Interviewer: The target is a carboxypeptidase regulatory-like domain-containing protein from Planctomycetia.

Its sequence: MTHLRTLAAGLALAAAGCGSGPVPVSGTVTRNGDPLPAGYVTFEPDPAAGTTGPGATAPVQNGAFALPPDHAVAPGKYLVRIGPPMLGSGSDKALAATAFKPWETTAEVPPGGGTLAFDVPAKP

The starting minibinder: QSLAETRFDLEAALAWFKQVRDDMTPEERLEYGRVVLFYMRKQLEEARAKSPEAYREHVALMREMAAKLAKLVQ

Here is the predicted structure of the unmutated complex.
């Protein structure tokens, strides 16, 4: 009796875990109330919250960003990093990240996606 | 990469730096300046390998951008 109910509960959780596919995400970035003129925003899935799938990165231009359609993310909780614009490619990006640590925060990407707003705090 | 793409990258980097520099320590400003200068040197070397004309155009760009960078590092 108890063994059959355990298997059914496991299957129900698996169905819930198959969630929505990638969704459109865009938004704004300000610093001290002013649009951030340039930069990058990175979304990294938070595995502790059960968010799965690849992360995404988009440039910030004139206070705005949009995740490209081919790098859309699944709904869930994300670690979000906002930092300086990238110079060059590959390992040159890592050098820029070493020079200035990005601001970090968390965000929820809702089912169906949407528009997010980030205000980068002044350094303490 | 092209002159226009290199200009775009440098203008973006300097615009960001201008907005955030007041929250950086002097050491952080110097370190970011070194990153930008390294990028400039790399682009000049690539341009020189392409042609004398490409090199001259990139040198003119780097002189312009280095002057702006020097003000932001202070």
């Amino acid at each position: 009796m108890t063994h059959l109910r355990t298997l059914a509960a496991g299957l129900a959780l698996a169905a819930a875990g198959c969630g929505s596919g990638p969704v459109p995400v865009s938004g704004t970035v300000t610093r001290n109330g002013d649009p951030l003129p340039a930069g990058y925003v990175t979304f990294e899935p938070d595995p502790a919250a059960g968010t799965t799938g690849p992360g995404a990165t988009a440039p910030v231009q004139n206070g705005a960003f949009a995740l490209p359609p081919d790098h859309a993310v699944a709904p869930g909780k994300y670690l979000v990093r906002i930092g300086p614009p990238m110079l060059g490619s590959g390992s040159d990006k890592a050098l820029a990240a070493t020079a200035f640590k990005p601001w970090e925060t968390t965000a929820e990407v809702p089912p169906g996606g949407g528009t997010l707003a980030f205000d980068v705090p002044a350094k303490p | 990469q092209s002159l226009a793409e290199t200009r775009f990258d440098l203008e973006a980097a300097l615009a960001w730096f201008k907005q955030v520099r007041d929250d950086m320590t002097p050491e952080e400003r110097l370190e970011y300046g070194r990153v930008v200068l390294f990028y400039m040197r790399k682009q000049l070397e690539e341009a020189r390998a392409k042609s004398p004309e490409a090199y001259r155009e990139h040198v003119a760009l780097m002189r312009e951008m280095a002057a702006k960078l020097a003000k932001l590092v202070q």

Designer: All structures and binding effects here are computed predictions, not measurements.

Interviewer: Can the binder substitutions Ala13→Tyr, Gln19→Leu and Lys42→Glu together be regarded as beneficial?

Designer: No, they are predicted to be highly detrimental. Originally, Ala13 rests against target Leu87, Gln19 lies on target Leu36 and Pro37, and Lys42 forms a salt bridge with target Asp92. The variant cannot be placed reliably, so its contacts offer no explanation. The starting design remains the parent, the best so far.

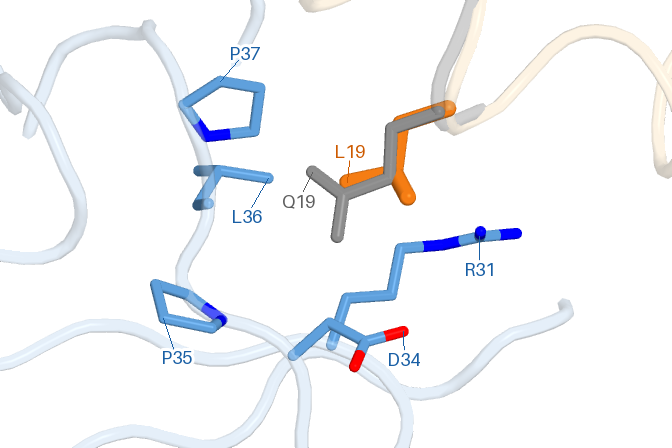
Gln19→Leu, old side chain gray and new orange, with target Arg31, Leu36 and Pro37 in blue. The close-ups each come from a single predicted structure, whose polar contacts are dashed; the discussion ignores those that don't recur across predictions.

Interviewer: Consider Val20→Trp. Does it raise, lower or preserve binding?

Designer: It lowers predicted binding. Val20, in the first helix, touches target Arg31. Tryptophan also reaches target Leu36, Phe100, Val120 and Ala122, but its bulk may crowd the interface. Touching more need not mean fitting better.

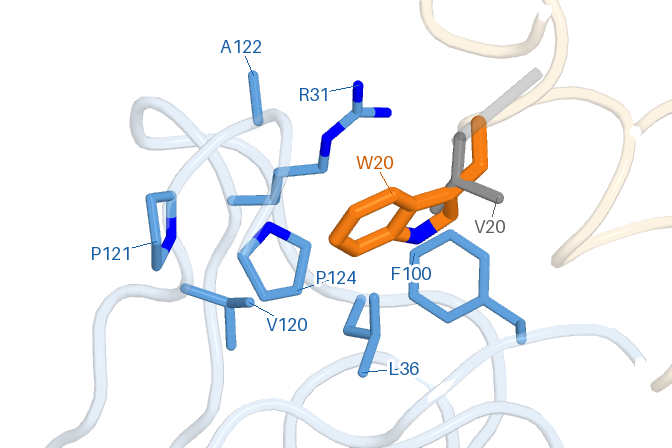
Val20→Trp with target Arg31, Leu36, Phe100, Val120 and Ala122.

Interviewer: Is this binder improved by Trp16→Phe?

Designer: It appears so in the prediction, and this becomes the parent. On the first helix, phenylalanine keeps tryptophan's contacts with target Leu36, Pro84, Pro85 and Phe100 and adds Gly83 and Trp103. Binder Val20 also gains target Phe100. The smaller ring probably sits better in this hydrophobic pocket.

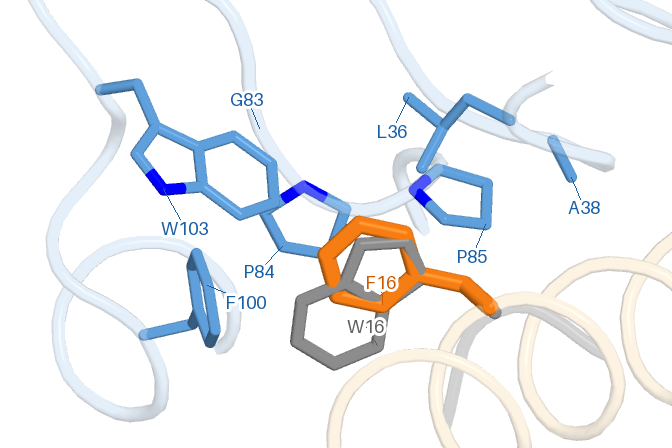
Trp16→Phe among target Leu36, Gly83, Pro84, Pro85, Phe100 and Trp103.

Interviewer: Is Lys42→Glu alone deleterious to binding?

Designer: No, it is predicted to be neutral, and the parent stays. Here Lys42, in the second helix, only grazes target Asp92, and glutamate only grazes target Ser89. Such a peripheral position seems to tolerate either charge.

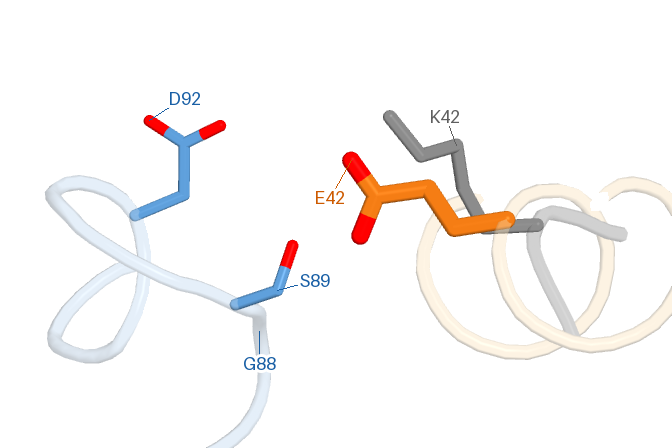
Lys42→Glu with target Gly88, Ser89 and Asp92.

Interviewer: Are Phe8→Ile, Phe16→Ile and Gln19→His likely to hurt the interaction?

Designer: Yes, they are expected to hurt it badly. The binder shifts, and position 8 loses its light touch on target Gln61. Ile16 merely brushes target Pro85, while His19 gives up target Arg31, Leu36 and Pro37. Emptying the pocket is a plausible cause, though no substitution is isolated.

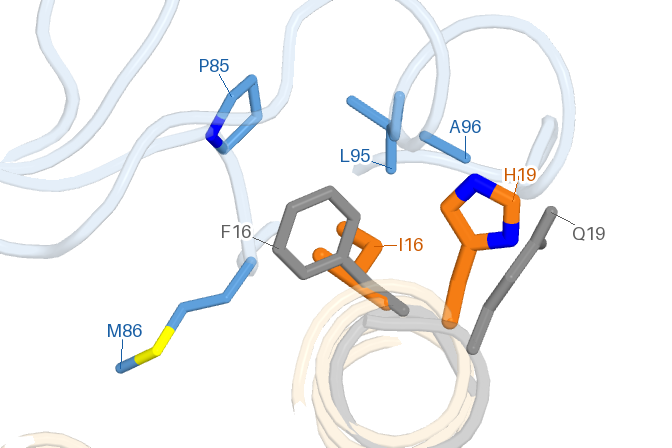
Phe16→Ile and Gln19→His, the old binder overlaid on the new pose, with target Pro85, Met86, Leu95 and Ala96.

Interviewer: Give me a call on Phe38→Glu, Ala54→Ser and Lys71→Ala: keep, cut or indifferent?

Designer: Keep; predicted binding improves, and all three enter the parent. Position 38, in the second helix, lets go of target Leu95, while 54 and 71, in the third, have no lasting contact before or after. Binder Asp23 gains a backbone hydrogen bond to target Lys123, and Val20 loses target Trp103. These contacts don't clearly explain the gain.

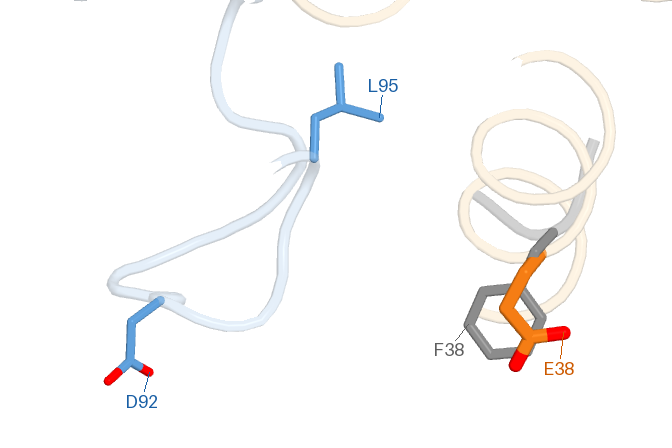
Phe38→Glu with target Asp92 and Leu95.

Interviewer: Can Glu28→Thr be regarded as beneficial?

Designer: No, it is modelled as detrimental. Glu28, in the second helix, forms a salt bridge with target Lys123, which short, uncharged threonine cannot replace. Binder Asp23 also loses its hydrogen bond to that lysine, suggesting the acid helps secure this edge.

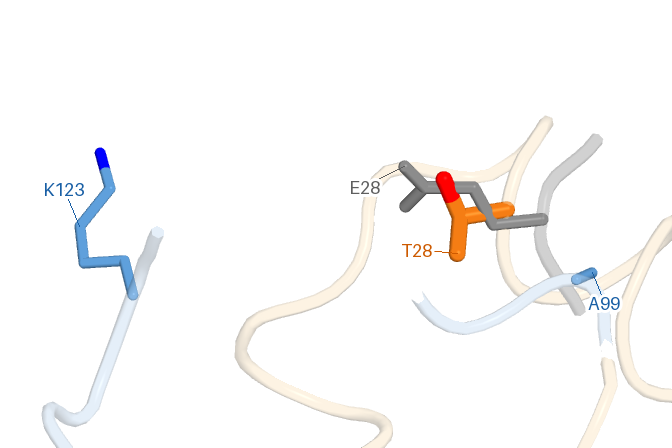
Glu28→Thr with target Ala99 and Lys123.

Interviewer: Consider Phe8→Ile, Ala13→Ser and Tyr32→Gly. Do they raise, lower or preserve binding?

Designer: They lower predicted binding sharply. Ser13 still meets target Leu87, but Ile8 leaves target Gln61, and position 32 trades faint contact with target Pro84 and Pro85 for equally faint contact with Ala99. Binder Phe16 loses target Trp103, and Val20 and Met24 lose target Phe100. Flexible glycine may loosen the second helix, though the blame could be shared.

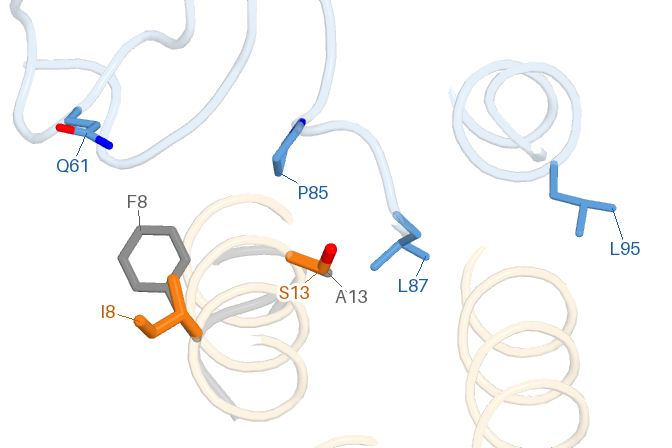
Ala13→Ser and Phe8→Ile with target Gln61, Pro85 and Leu87.

Interviewer: Is the binder improved by Phe16→Met, Gln19→Asp and Val36→Ile?

Designer: It appears not; computed binding worsens greatly. Met16 reaches target Pro37 and Ala99 but loses Gly83, Pro84 and Trp103. Asp19 gains a salt bridge with target Arg31 but drops the hydrogen bonds to target Arg31 and Pro35. Position 36 skims target Leu87 either way. The new charge pair apparently cannot offset the losses.

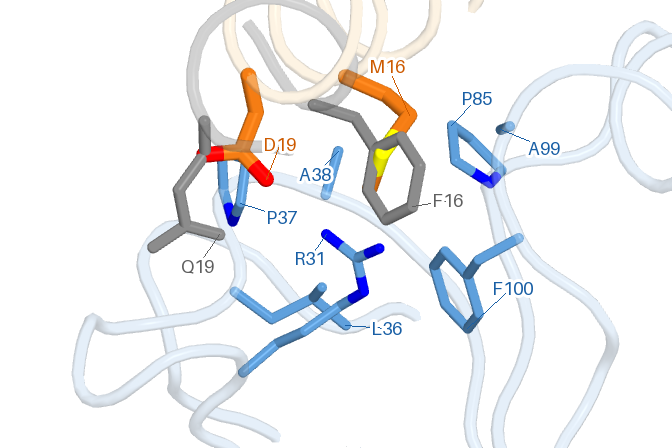
Phe16→Met and Gln19→Asp with target Arg31, Leu36, Pro37, Pro85 and Phe100.

Interviewer: Is Tyr32→Pro deleterious?

Designer: Yes, severely so in the prediction. Tyrosine only brushes target Pro84 and Pro85, whereas proline settles against target Ala99 and Phe100. But proline lacks the amide hydrogen that helical bonding needs, so it probably distorts the second helix. Binder Phe16 also loses target Gly83.

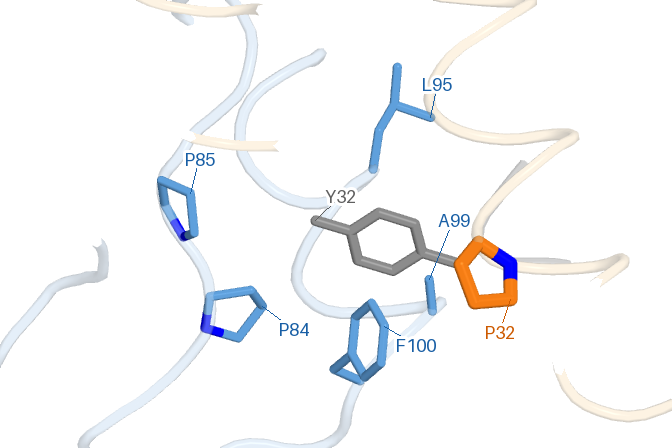
Tyr32→Pro with target Pro84, Pro85, Ala99 and Phe100.

Interviewer: Would Phe8→Gln, Ala13→Tyr and Lys42→Glu be likely to hurt the interaction?

Designer: Yes, the predicted harm is large. Gln8 loses the slight contact with target Gln61, and position 42 stays clear of the target. Tyr13 keeps target Leu87 and extends onto Pro84 and Pro85, possibly crowding the loop where binder Phe16 sits. Lys42→Glu was neutral earlier, so suspicion falls on the other two.

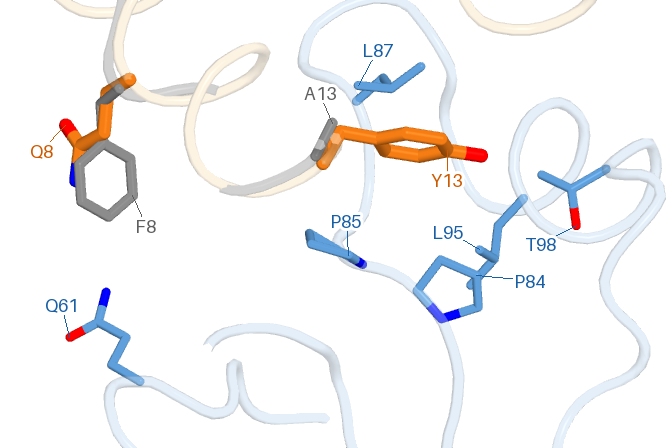
Ala13→Tyr and Phe8→Gln with target Gln61, Pro84, Pro85 and Leu87.

Interviewer: Your call on Ala12→Gly: keep, cut or indifferent?

Designer: Indifferent; predicted binding is flat, so alanine stays. From the first helix it leans on target Pro85, while glycine only grazes target Ala38 and Pro85. The methyl group seems to contribute little.

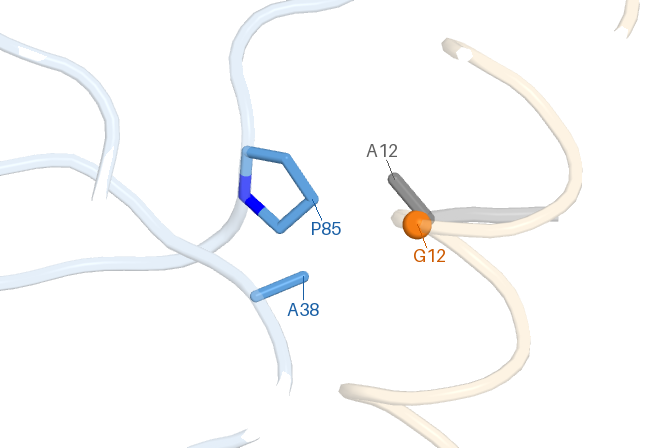
Ala12→Gly with target Ala38 and Pro85.

Interviewer: Can Ala12→Asp be regarded as beneficial?

Designer: No, it is predicted to be detrimental. Aspartate keeps target Pro85, adds Ala38 and hydrogen-bonds to target Gln61. Stripping water from a charge beside nonpolar residues may cost more than that bond returns.

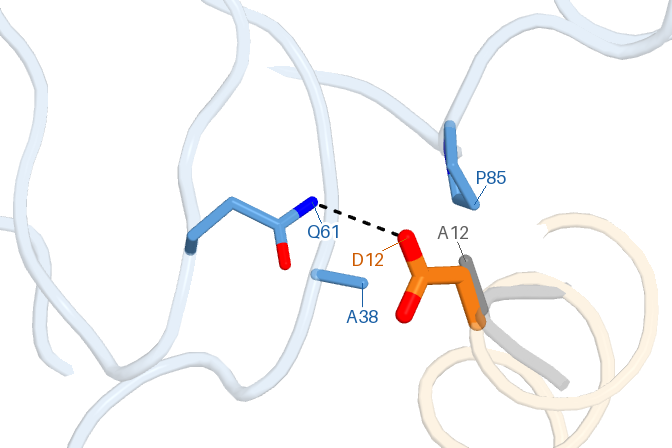
Ala12→Asp with target Ala38, Gln61 and Pro85.

Interviewer: Consider Gln19→Phe. Does it raise, lower or preserve binding?

Designer: It raises predicted binding, giving a new parent. Glutamine's hydrogen bond to the backbone of target Pro35 goes, but the backbone hydrogen bond to target Arg31 stays. The ring covers target Asp34, Pro35 and Leu36 as well as the earlier Arg31 and Pro37. A broad aromatic face seems to suit this proline-rich loop.

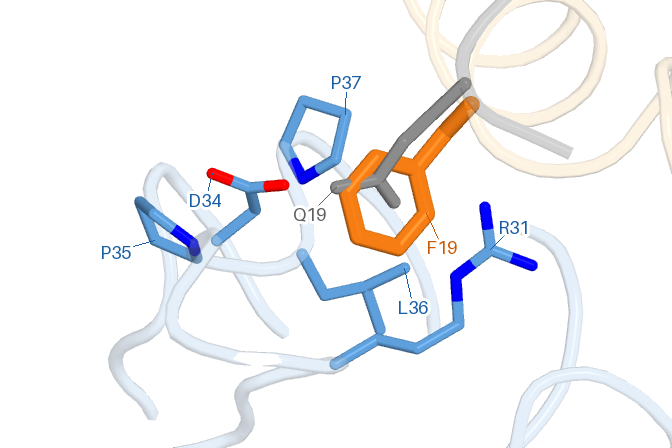
Gln19→Phe with target Arg31, Asp34, Pro35, Leu36 and Pro37.

Interviewer: Is the binder improved by Phe16→Tyr, Phe19→Leu and Tyr39→Leu?

Designer: It appears not; modelled binding is much worse. Tyr16 loses target Phe100 and Trp103, Leu19 loses target Pro35, and Leu39 holds target Leu87 but not Gly88. The pocket may disfavor a hydroxyl, but the effects can't be separated.

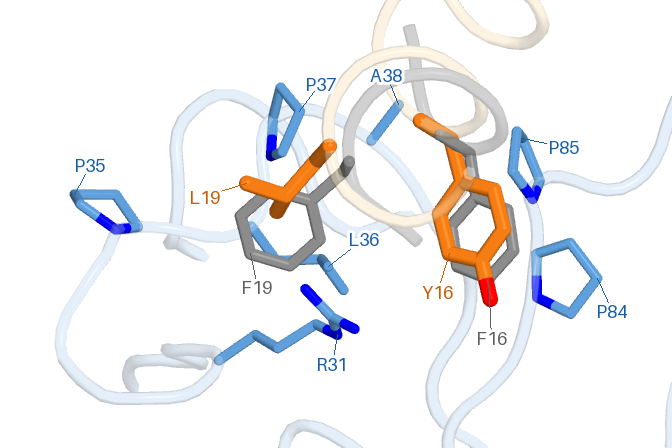
Phe16→Tyr and Phe19→Leu with target Arg31, Pro35, Leu36, Pro84 and Pro85.

Interviewer: Is Phe16→Glu deleterious?

Designer: Yes, it is predicted to be strongly deleterious. Glutamate retains only target Pro84 from the pocket and forms a salt bridge with target Arg31. The binder shifts, and its Phe19 loses the hydrogen bond to that arginine. A charge seems unable to replace the ring as a hydrophobic anchor.

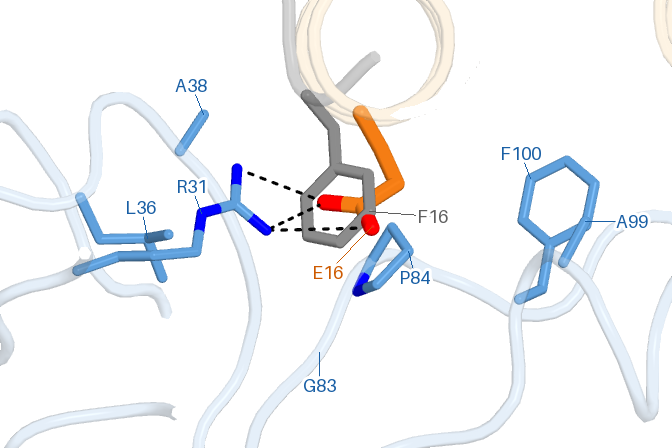
Phe16→Glu with target Arg31, Leu36, Pro84 and Phe100.

Interviewer: Could you tell me whether Ala13→Val, Ala15→Met and Phe16→Trp are likely to hurt?

Designer: Yes, expected binding falls steeply. Val13 adds target Pro85 to Leu87, and Met15 adds target Ala38 to Pro37. Trp16 reaches target Ile82 and Pro124 but leaves Pro85, Phe100 and Trp103 as the binder moves. The combined bulk probably keeps the first helix from seating as before.

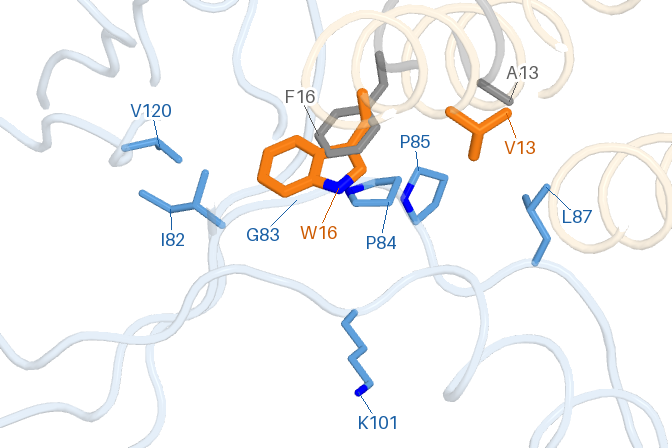
Phe16→Trp and Ala13→Val with target Ile82, Gly83, Pro84, Pro85 and Leu87.

Interviewer: Give me a call on Tyr39→Met: keep, cut or indifferent?

Designer: Indifferent; computed binding is flat, and tyrosine stays. Methionine loses target Gly88 but keeps Leu87, which suggests that a nonpolar contact with the leucine is enough at this second-helix position.

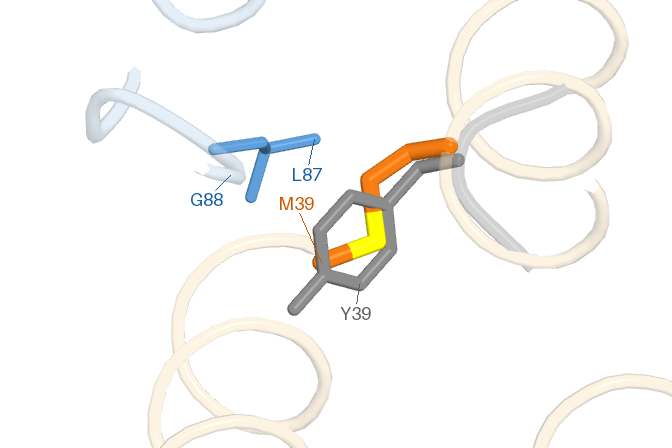
Tyr39→Met with target Leu87 and Gly88.

Interviewer: Can Glu31→Lys be regarded as beneficial?

Designer: No, it is predicted to be inconsequential, so the parent stands. Glu31, in the second helix, hardly reaches target Ala99. Lysine rests on it and hydrogen-bonds to the backbone of target Thr98, but restraining such a flexible side chain may cancel the gain.

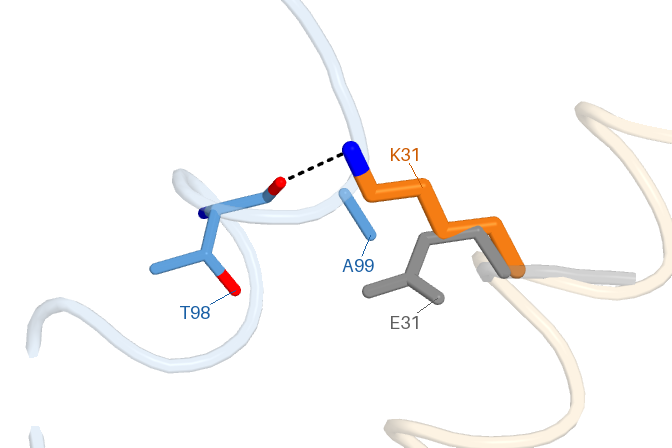
Glu31→Lys with target Thr98 and Ala99.

Interviewer: Which design is best overall?

Designer: The one carrying Trp16→Phe, Gln19→Phe, Phe38→Glu, Ala54→Ser and Lys71→Ala. It is predicted to be far better than the start, with a confidently modelled interface.

Its sequence: QSLAETRFDLEAALAFFKFVRDDMTPEERLEYGRVVLEYMRKQLEEARAKSPESYREHVALMREMAAKLAALVQ

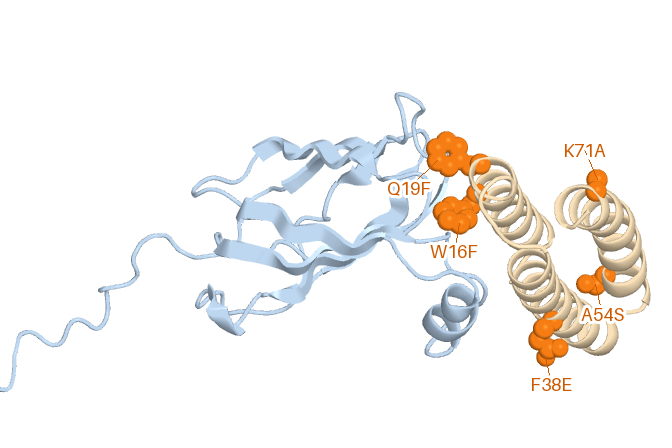
The final complex, target pale blue and binder pale orange, with side chains that differ from the start as orange spheres.

Interviewer: What does this target want from a binder?

Designer: The predictions favor two phenylalanines on the binder's first helix. Phe16 fills the pocket around target Leu36, Pro84, Pro85, Phe100 and Trp103, and Phe19 covers target Arg31 and the loop from Asp34 to Pro37. Around them, they favor modest side chains: alanine or glycine at 12, valine over tryptophan at 20 and, judging only from combined substitutions, alanine at 13 and 15.

At the edge, acids appear to suit the target's basic residues. Binder Asp23 pairs with target Arg31, and Glu28 is preferred to threonine, although its bridge to target Lys123 is not a steady feature of the final model. Tyrosine or methionine at binder position 39 can cover target Leu87, and binder positions 31 and 42 accept either charge.

The predictions argue against acids at binder positions 12 and 16, proline at 32, and extra bulk around the anchoring rings, even when those changes bring new contacts.